# A nanobody on the loop, strand and helices of a DUF3768 protein

The surface this nanobody covers joins a proline-rich loop bearing a phenylalanine, a short strand, and helical segments that mix charged and hydrophobic side chains. It belongs to our target, a DUF3768 domain-containing protein from Chromobacterium.

Target sequence: MNQLRTAELNDQLRAGLPFSTPGLGQVCCTPGFNALADPDRFFTAVRDFSVFQIGNDPYLEHDFGQVEIDGDTVFWKIDYYALDGEQGSAAPWDATQTRRVLTLMLAEEY

Starting nanobody: DVQLVESGGGLVHPGGSLRLSCAASGRDFNIYSMGWFRQAPGKDREFVAAIFKNGGETYYADSVQGRFTISRDNDKNSVYLQMNSLKPEDTAVYYCAALAYEPSGNEPVFKSYWGRGTQVTVSS

The predicted pose of the binder on its target:
């Protein structure tokens, strides 16, 4: 049950790419990602990502994936911090207790 | 910096239509990707629609696909959300958002700007 809510919140943050969503989470992009010629195509591909399986999403949280366009491979992941930004969140399913961060990065930056 | 002001909200019956407008002022509107988000009472703010600065590519949340249309007019520094076939579930404060890439020396990030919102109420 908490995993379904966590996945819902993660999907909501991903659906708003490239915008951070106040009260839900922040979007960060690494230097390598920012150097890509057409980052908008990657935002679209990550937003549309749906290939979650037990092998790559064993907890059904929808918190990690990868996309490849024209030879560039981008990883994306969502991390859950407590509001202090230092420790992991005890309640990822609760947006009021969690600083959710979605990071887009090149595969070689992972 | 950009300032965003939404308008066009109001009360409408289920099945009705409404057109939201967002006027941008400040910087060159052409560099911004634009979006609409909404927040119902007691719920998280959620994505509705976006239109990219380049080529005008558009994206929609599944819940509004086929009913809402986002568009932009760069000459008027405005973005619009045409909302058709409105449902009570569409009741929310609708926020206009602008996104620009800010290549600062240390932390190049996409920076988001937000309007104050406009209330849309779909009710009998």
């Amino acid at each position: 049950m908490n995993q379904l809510r966590t996945a819902e919140l993660n999907d909501q943050l991903r659906a708003g790419l490239p915008f951070s969503t106040p009260g839900l989470g922040q979007v960060c992009c690494t230097p390598g990602f920012n150097a890509l010629a057409d980052p908008d195509r990657f935002f679209t591909a990550v937003r549309d990502f749906s290939v979650f399986q037990i092998g790559n999403d064993p907890y059904l949280e929808h918190d990690f994936g990868q996309v490849e366009i024209d030879g560039d491979t981008v990883f994306w992941k969502i991390d859950y911090y407590a509001l202090d930004g230092e420790q992991g969140s005890a309640a990822p399913w609760d947006a009021t207790q969690t600083r959710r961060v979605l990071t887009l990065m090149l595969a070689e930056e992972y | 910096d950009v300032q965003l002001v939404e308008s066009g909200g109001g009360l409408v019956h289920p099945g009705g239509s409404l057109r939201l407008s967002c006027a941008a002022s400040g910087r060159d509107f052409n560099i911004y990707s634009m979006g609409w988000f909404r927040q119902a009472p007691g719920k998280d703010r959620e994505f509705v629609a976006a239109i990219f600065k380049n080529g005008g590519e558009t994206y929609y949340a599944d819940s509004v696909q086929g009913r809402f249309t986002i568009s932009r007019d760069n000459d008027k520094n405005s973005v619009y959300l045409q909302m058709n076939s409105l449902k009570p579930e569409d009741t929310a404060v609708y926020y206009c958002a602008a996104l620009a890439y800010e290549p600062s020396g240390n932390e190049p990030v996409f920076k988001s700007y937000w309007g104050r919102g406009t209330q849309v109420t779909v009710s009998s």

All structures and binding effects here are computed predictions, and none is an experimental finding. Numbering is sequential along each chain, with no antibody scheme. Each variant is built on the best design so far, the incumbent, and compared with it.

## The CDR loops against the target

Problem: Is the F52Y variant a predicted upgrade or downgrade for binding?

Solution: A downgrade. In the binder's CDR2, Phe52 rests against target Asp40. Tyrosine adds only a hydroxyl, yet the variant cannot be placed reliably, leaving the cause unclear.

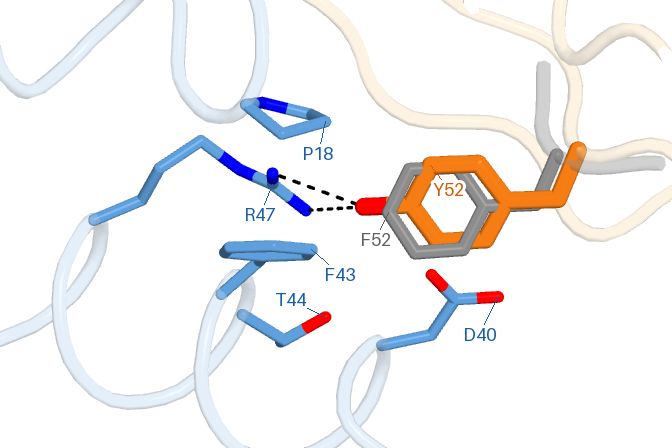
F52Y near target Asp40 and Phe43, with the old side chain gray, the new one orange and target residues blue. Here and below, any dashes link polar atoms that lie close in one sampled model; some don't hold up in repeat predictions, and the text doesn't count them.

Problem: With S112R, would the modelled binder hold on more firmly?

Solution: No, far less firmly. CDR3's Ser112 grazes target Phe19 and Ser20. A long, charged arginine may fit poorly there, though no dependable pose confirms it.

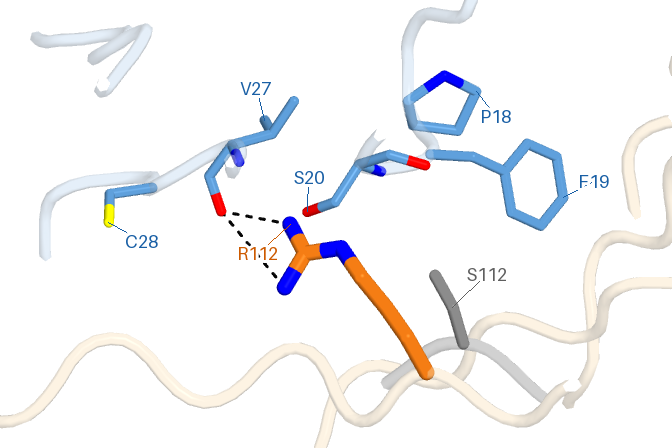
S112R beside target Phe19 and Ser20.

Problem: What does S33N+G35S+Y59E do to predicted binding strength?

Solution: It decreases sharply. Binder Ser33 and Gly35 skim target Phe19, while binder Tyr59 lies against target Arg47. The variant docks too uncertainly to tell which substitution matters.

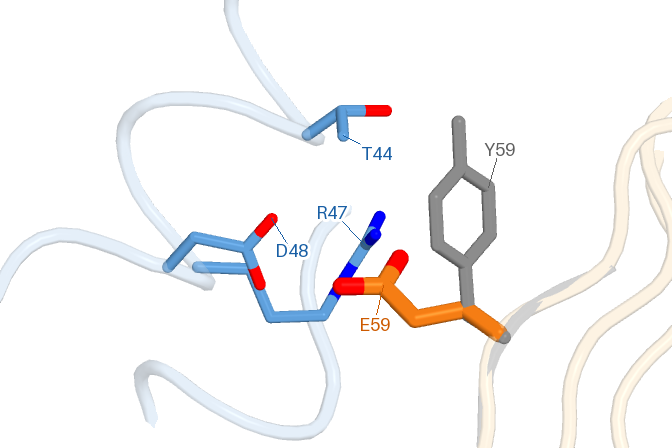
Y59E near target Arg47 and Asp48, with the variant laid onto the earlier pose.

Problem: Does L99T disrupt the modelled association?

Solution: No, it strongly promotes it, and this variant becomes the incumbent. Like leucine, binder Thr99 meets target Pro18 and Phe19. Binder Tyr101, Val109 and Phe110 gain packing with target Cys29, Cys28 and Pro18, respectively, although framework contacts with target Thr21 and Pro22 lapse. The smaller threonine may let CDR3 settle closer.

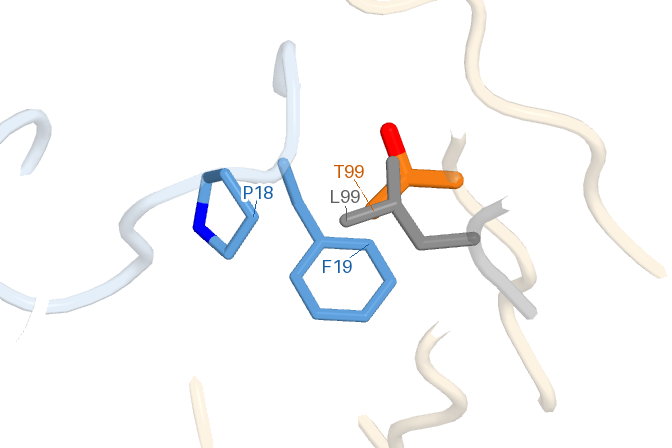
L99T against target Pro18 and Phe19.

## The edge of the target strand

Problem: Assume E107R is introduced. Is binding predicted to drop?

Solution: No, it stays about level, and Glu107 remains. This binder residue only brushes target Gln26 and Arg99, perhaps explaining why a new positive charge near that arginine costs little.

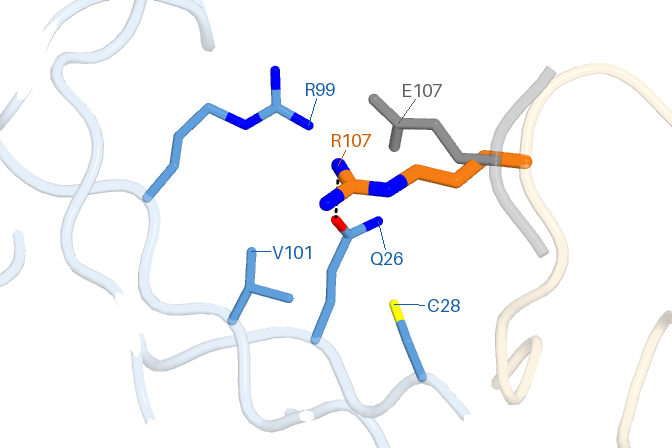
E107R near target Gln26 and Arg99.

Problem: Is P108D+V109R an upgrade or a downgrade in predicted binding?

Solution: Neither, so the incumbent stands. Binder Asp108 makes a backbone hydrogen bond with target Cys29, which proline, lacking an amide hydrogen, only grazes. Binder Arg109 gives up valine's packing against target Cys28, so gain and loss may cancel.

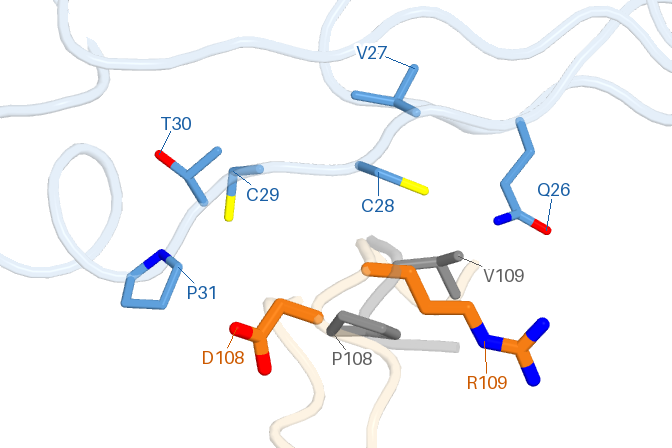
P108D+V109R along target Gln26 through Pro31.

## The helical face and its surroundings

Problem: Would I31D+A50G be expected to give a firmer hold?

Solution: Yes, and both substitutions carry forward. Binder position 31 has no lasting target contact either way. Gly50 removes a binder methyl beside target Phe19, and binder Tyr59 gains a hydrogen bond to the target's Leu17 backbone. Extra room may help, but neither substitution is tested alone.

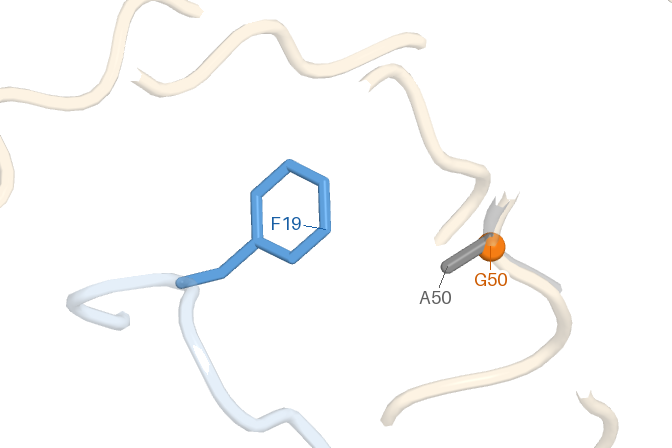
A50G beside target Phe19.

Problem: How does Y59R+Y101N+F110V affect computed binding strength?

Solution: It decreases. Binder Arg59 pairs with target Asp48 but approaches the like-charged Arg47 and loses the Leu17 bond. Binder Asn101 loses the hydrogen bond to target Cys29, and binder Val110 leaves target Pro18 and Phe43. The new contacts apparently cannot replace those of the aromatic residues.

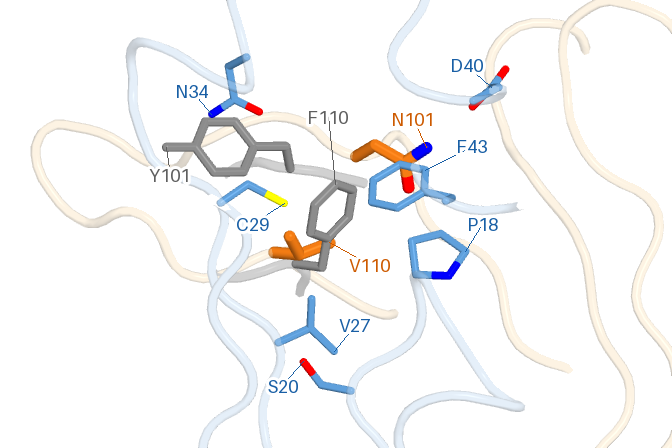
Y101N+F110V among target Pro18, Val27, Cys29 and Phe43.

Problem: Does F52I disrupt the predicted association?

Solution: Yes, it weakens it. Binder Ile52 keeps phenylalanine's contact with target Asp40 but misses Phe43, suggesting that this shorter, branched side chain lacks reach.

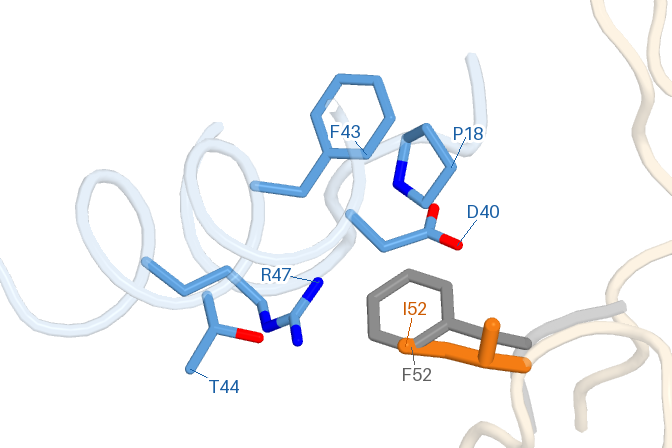
F52I facing target Asp40 and Phe43.

Problem: Suppose we introduce Y59N+Y101E+F110D. Is binding predicted to drop?

Solution: Yes, it drops, and the pose shifts. Binder Asn59 hydrogen-bonds to target Arg47, but binder Glu101 sits near the similarly negative target Asp40. Binder Asp110 abandons target Pro18, Val27 and Phe43, a hydrophobic patch probably ill suited to a carboxylate.

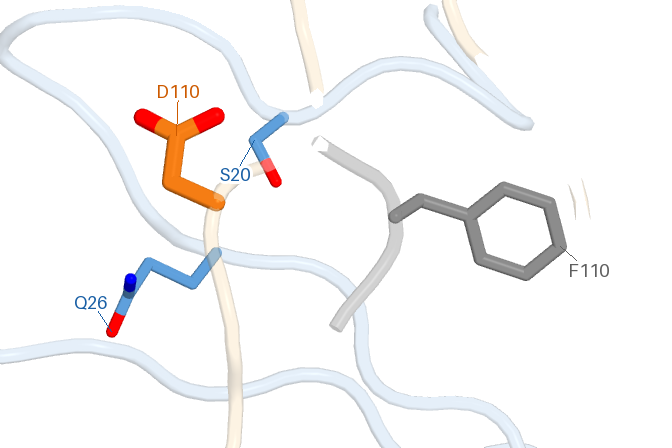
F110D near target Ser20 and Gln26, with the old binder laid onto the new pose.

## Around target Pro18 and Phe19

Problem: Is S33F+T99W+Y101E a predicted upgrade or downgrade?

Solution: A sideways move, and it is not kept. In a shifted pose, binder Phe33 and Trp99 both reach target Pro18 and Phe43, while binder Glu101 loses tyrosine's hold on target Cys29 and Asn34. The added aromatic packing may offset that loss.

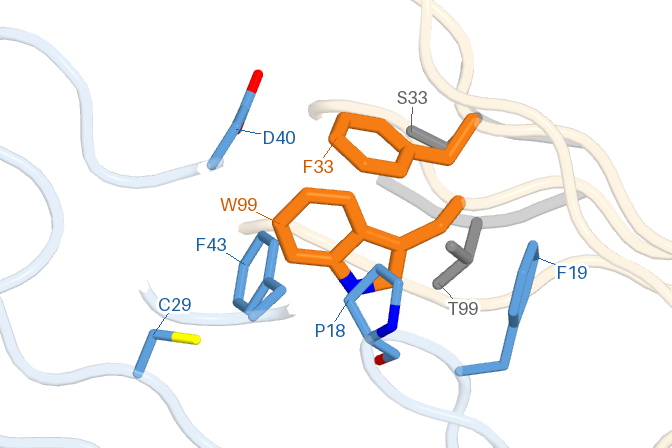
S33F+T99W around target Pro18, Phe19 and Phe43.

Problem: With S112T, would the modelled binder grip more firmly?

Solution: No, about as firmly as before, so binder Ser112 stays. Both small hydroxyl residues sit against target Ser20 and hydrogen-bond to its backbone, and the extra methyl seems to add little.

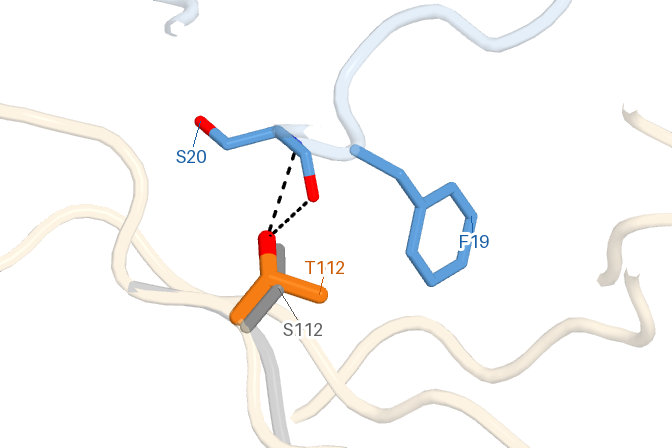
S112T beside target Phe19 and Ser20.

Problem: What is the impact of G35W+F52S+F110T on predicted binding strength?

Solution: It decreases greatly, and the binder docks differently. Its Trp35 reaches target Pro18, Phe19 and Asp40, but its small, polar Ser52 and Thr110 both lose target Phe43. Added bulk, lost packing or both could be responsible.

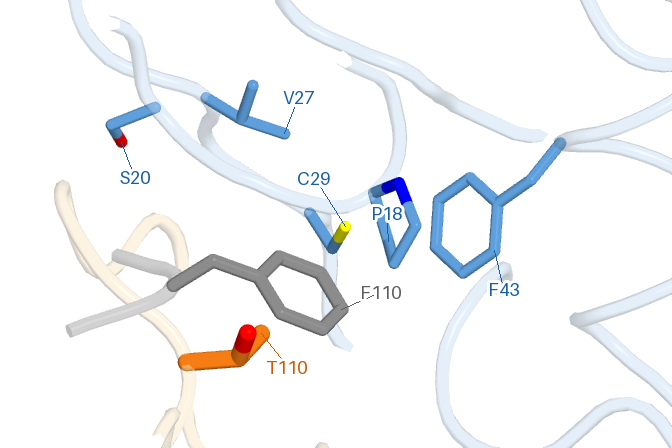
F110T near target Pro18, Cys29 and Phe43.

Problem: Does Y59R+Y101H disrupt the computed association?

Solution: Yes, severely. The binder tyrosines' hydrogen bonds to the target backbone at Leu17 and Cys29 disappear. Binder His101 bonds to target Asn34 instead, and binder Arg59 again pairs with target Asp48 while crowding Arg47. Binder Phe52 also leaves target Asp40 and Phe43, so the damage seems to spread.

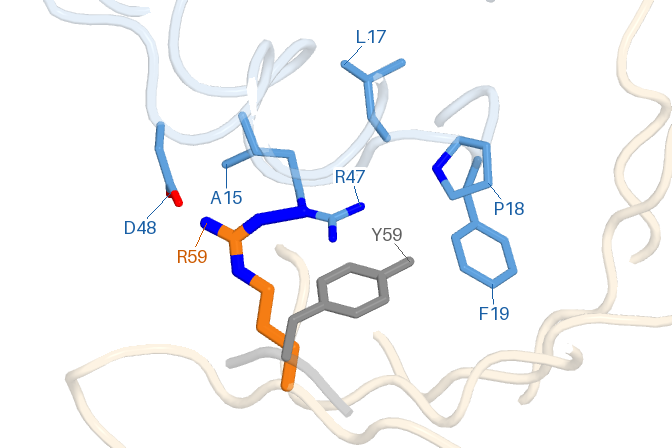
Y59R near target Leu17, Arg47 and Asp48.

Problem: Assume G35P+T99L+Y101I is introduced. Is binding expected to fall?

Solution: Yes, steeply, and no trustworthy pose emerges. The variant undoes the helpful threonine beside target Pro18 and Phe19, removes the tyrosine bonded to target Cys29, and replaces a flexible glycine with proline. Any of these could contribute.

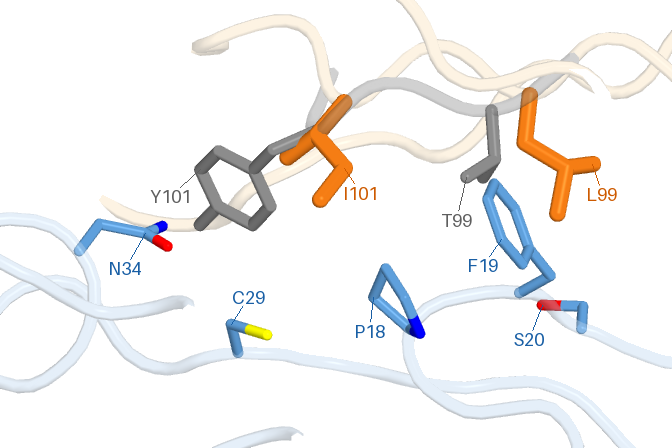
T99L+Y101I near target Pro18, Phe19, Cys29 and Asn34.

Problem: For predicted binding, is F52Y+S112W an upgrade or a downgrade?

Solution: A large downgrade, even though binder Tyr52 adds hydrogen bonds to target Thr44 and Arg47. Binder Trp112 bonds to the backbone of target Pro18 in place of Ser20, while binder Thr99 loses target Pro18 and binder Phe110 loses its bond to target Ser20. Tryptophan's bulk may unsettle CDR3, but F52Y alone is also unfavorable in the starting design.

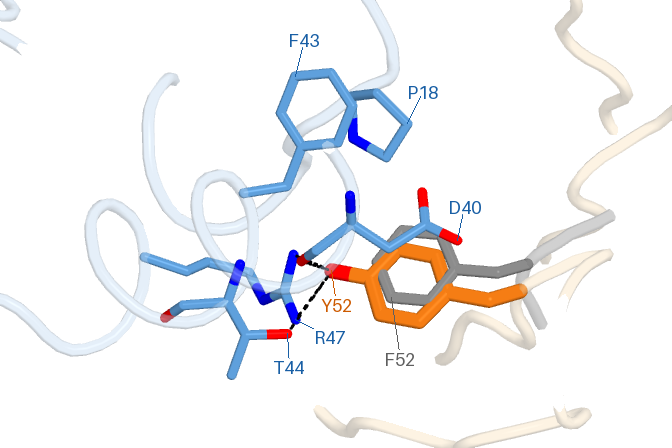
F52Y among target Asp40, Phe43, Thr44 and Arg47.

Problem: Would F52M+F110W+S112Q give a firmer modelled hold?

Solution: Yes, and it becomes the incumbent. The binder's flexible Met52 spans target Pro18, Asp40 and Phe43. Its Trp110 covers target Pro18, Cys29 and Phe43 and hydrogen-bonds to Asn34, while its Gln112 keeps the target Ser20 bond and adds packing with Phe19. Binder Lys53 also gains a salt bridge to target Asp40, and binder Glu57 a hydrogen bond to target Thr44, though the salt bridge from binder Asp44 to target Arg5 is lost. Keeping hydrophobic cover while adding polar contacts plausibly helps, but the credit belongs to the set.

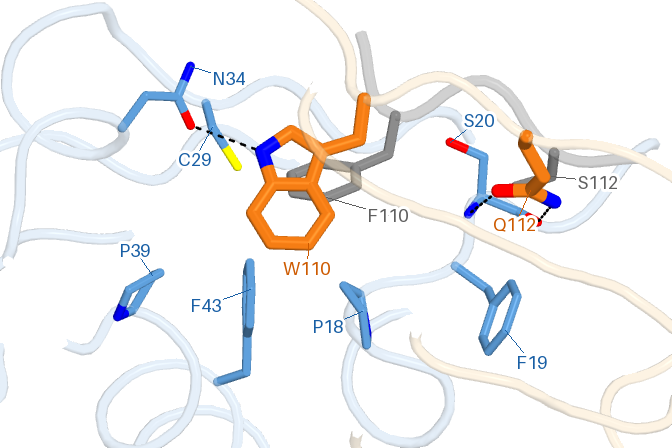
F110W+S112Q among target Pro18, Ser20, Asn34 and Phe43.

Problem: How does M34Y change predicted binding strength?

Solution: It is essentially unaffected, so binder Met34 stays. Either residue hardly reaches target Phe19, and a new hydrogen bond from binder Asn54 to target Asp40 brings no evident benefit.

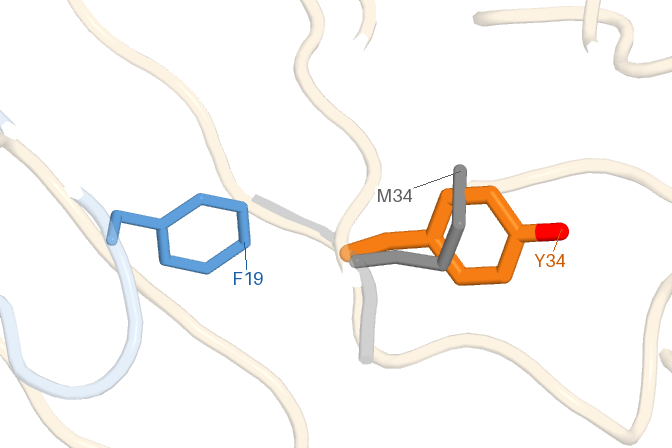
M34Y near target Phe19.

Problem: Suppose A97V is made. Is binding predicted to drop?

Solution: No, it stays about level, and binder Ala97 remains. Both small hydrophobic residues lie against target Phe19. Binder Phe47 gains contact there as binder Trp110 loses target Pro18, possibly an even trade.

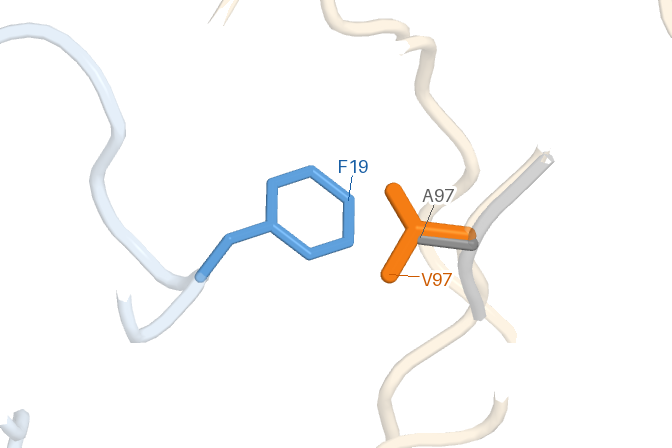
A97V against target Phe19.

## The whole interface

The best design carries I31D+A50G+F52M+L99T+F110W+S112Q. It is predicted to bind far better than the start, with a confidently modelled interface.

Final nanobody: DVQLVESGGGLVHPGGSLRLSCAASGRDFNDYSMGWFRQAPGKDREFVAGIMKNGGETYYADSVQGRFTISRDNDKNSVYLQMNSLKPEDTAVYYCAATAYEPSGNEPVWKQYWGRGTQVTVSS

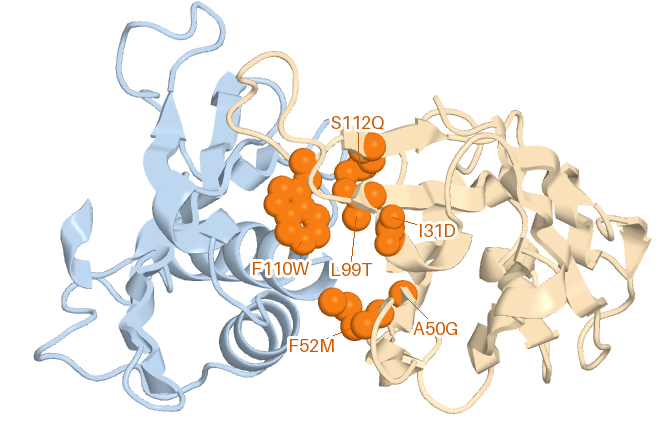
The final complex, with the target pale blue, the binder pale orange and side chains that differ from the start as orange spheres.

What does this target want? The predictions favor a close fit around its Pro18 and Phe19, with compact binder residues such as Ala97 and Thr99, the latter being the only gain traced to a single substitution. The binder's framework aromatics Phe37, Phe47 and Trp114 cover the surrounding stretch.

They also favor hydrophobic side chains at binder positions 52 and 110 that reach target Phe43, here methionine and tryptophan. Tyrosines are preferred at binder 59, against target Leu17 and Arg47, and at binder 101, against target Asn34. Binder 112 suits a neutral polar residue that bonds to the target's Ser20 backbone.

The predictions disfavor tyrosine or isoleucine at binder 52 and arginine at 112. On the less certain evidence of combined substitutions, they also discourage shrinking 110, replacing Gly35 or Tyr59, and placing tryptophan at 112. New hydrogen bonds and salt bridges appear to be worth little when the central packing is lost.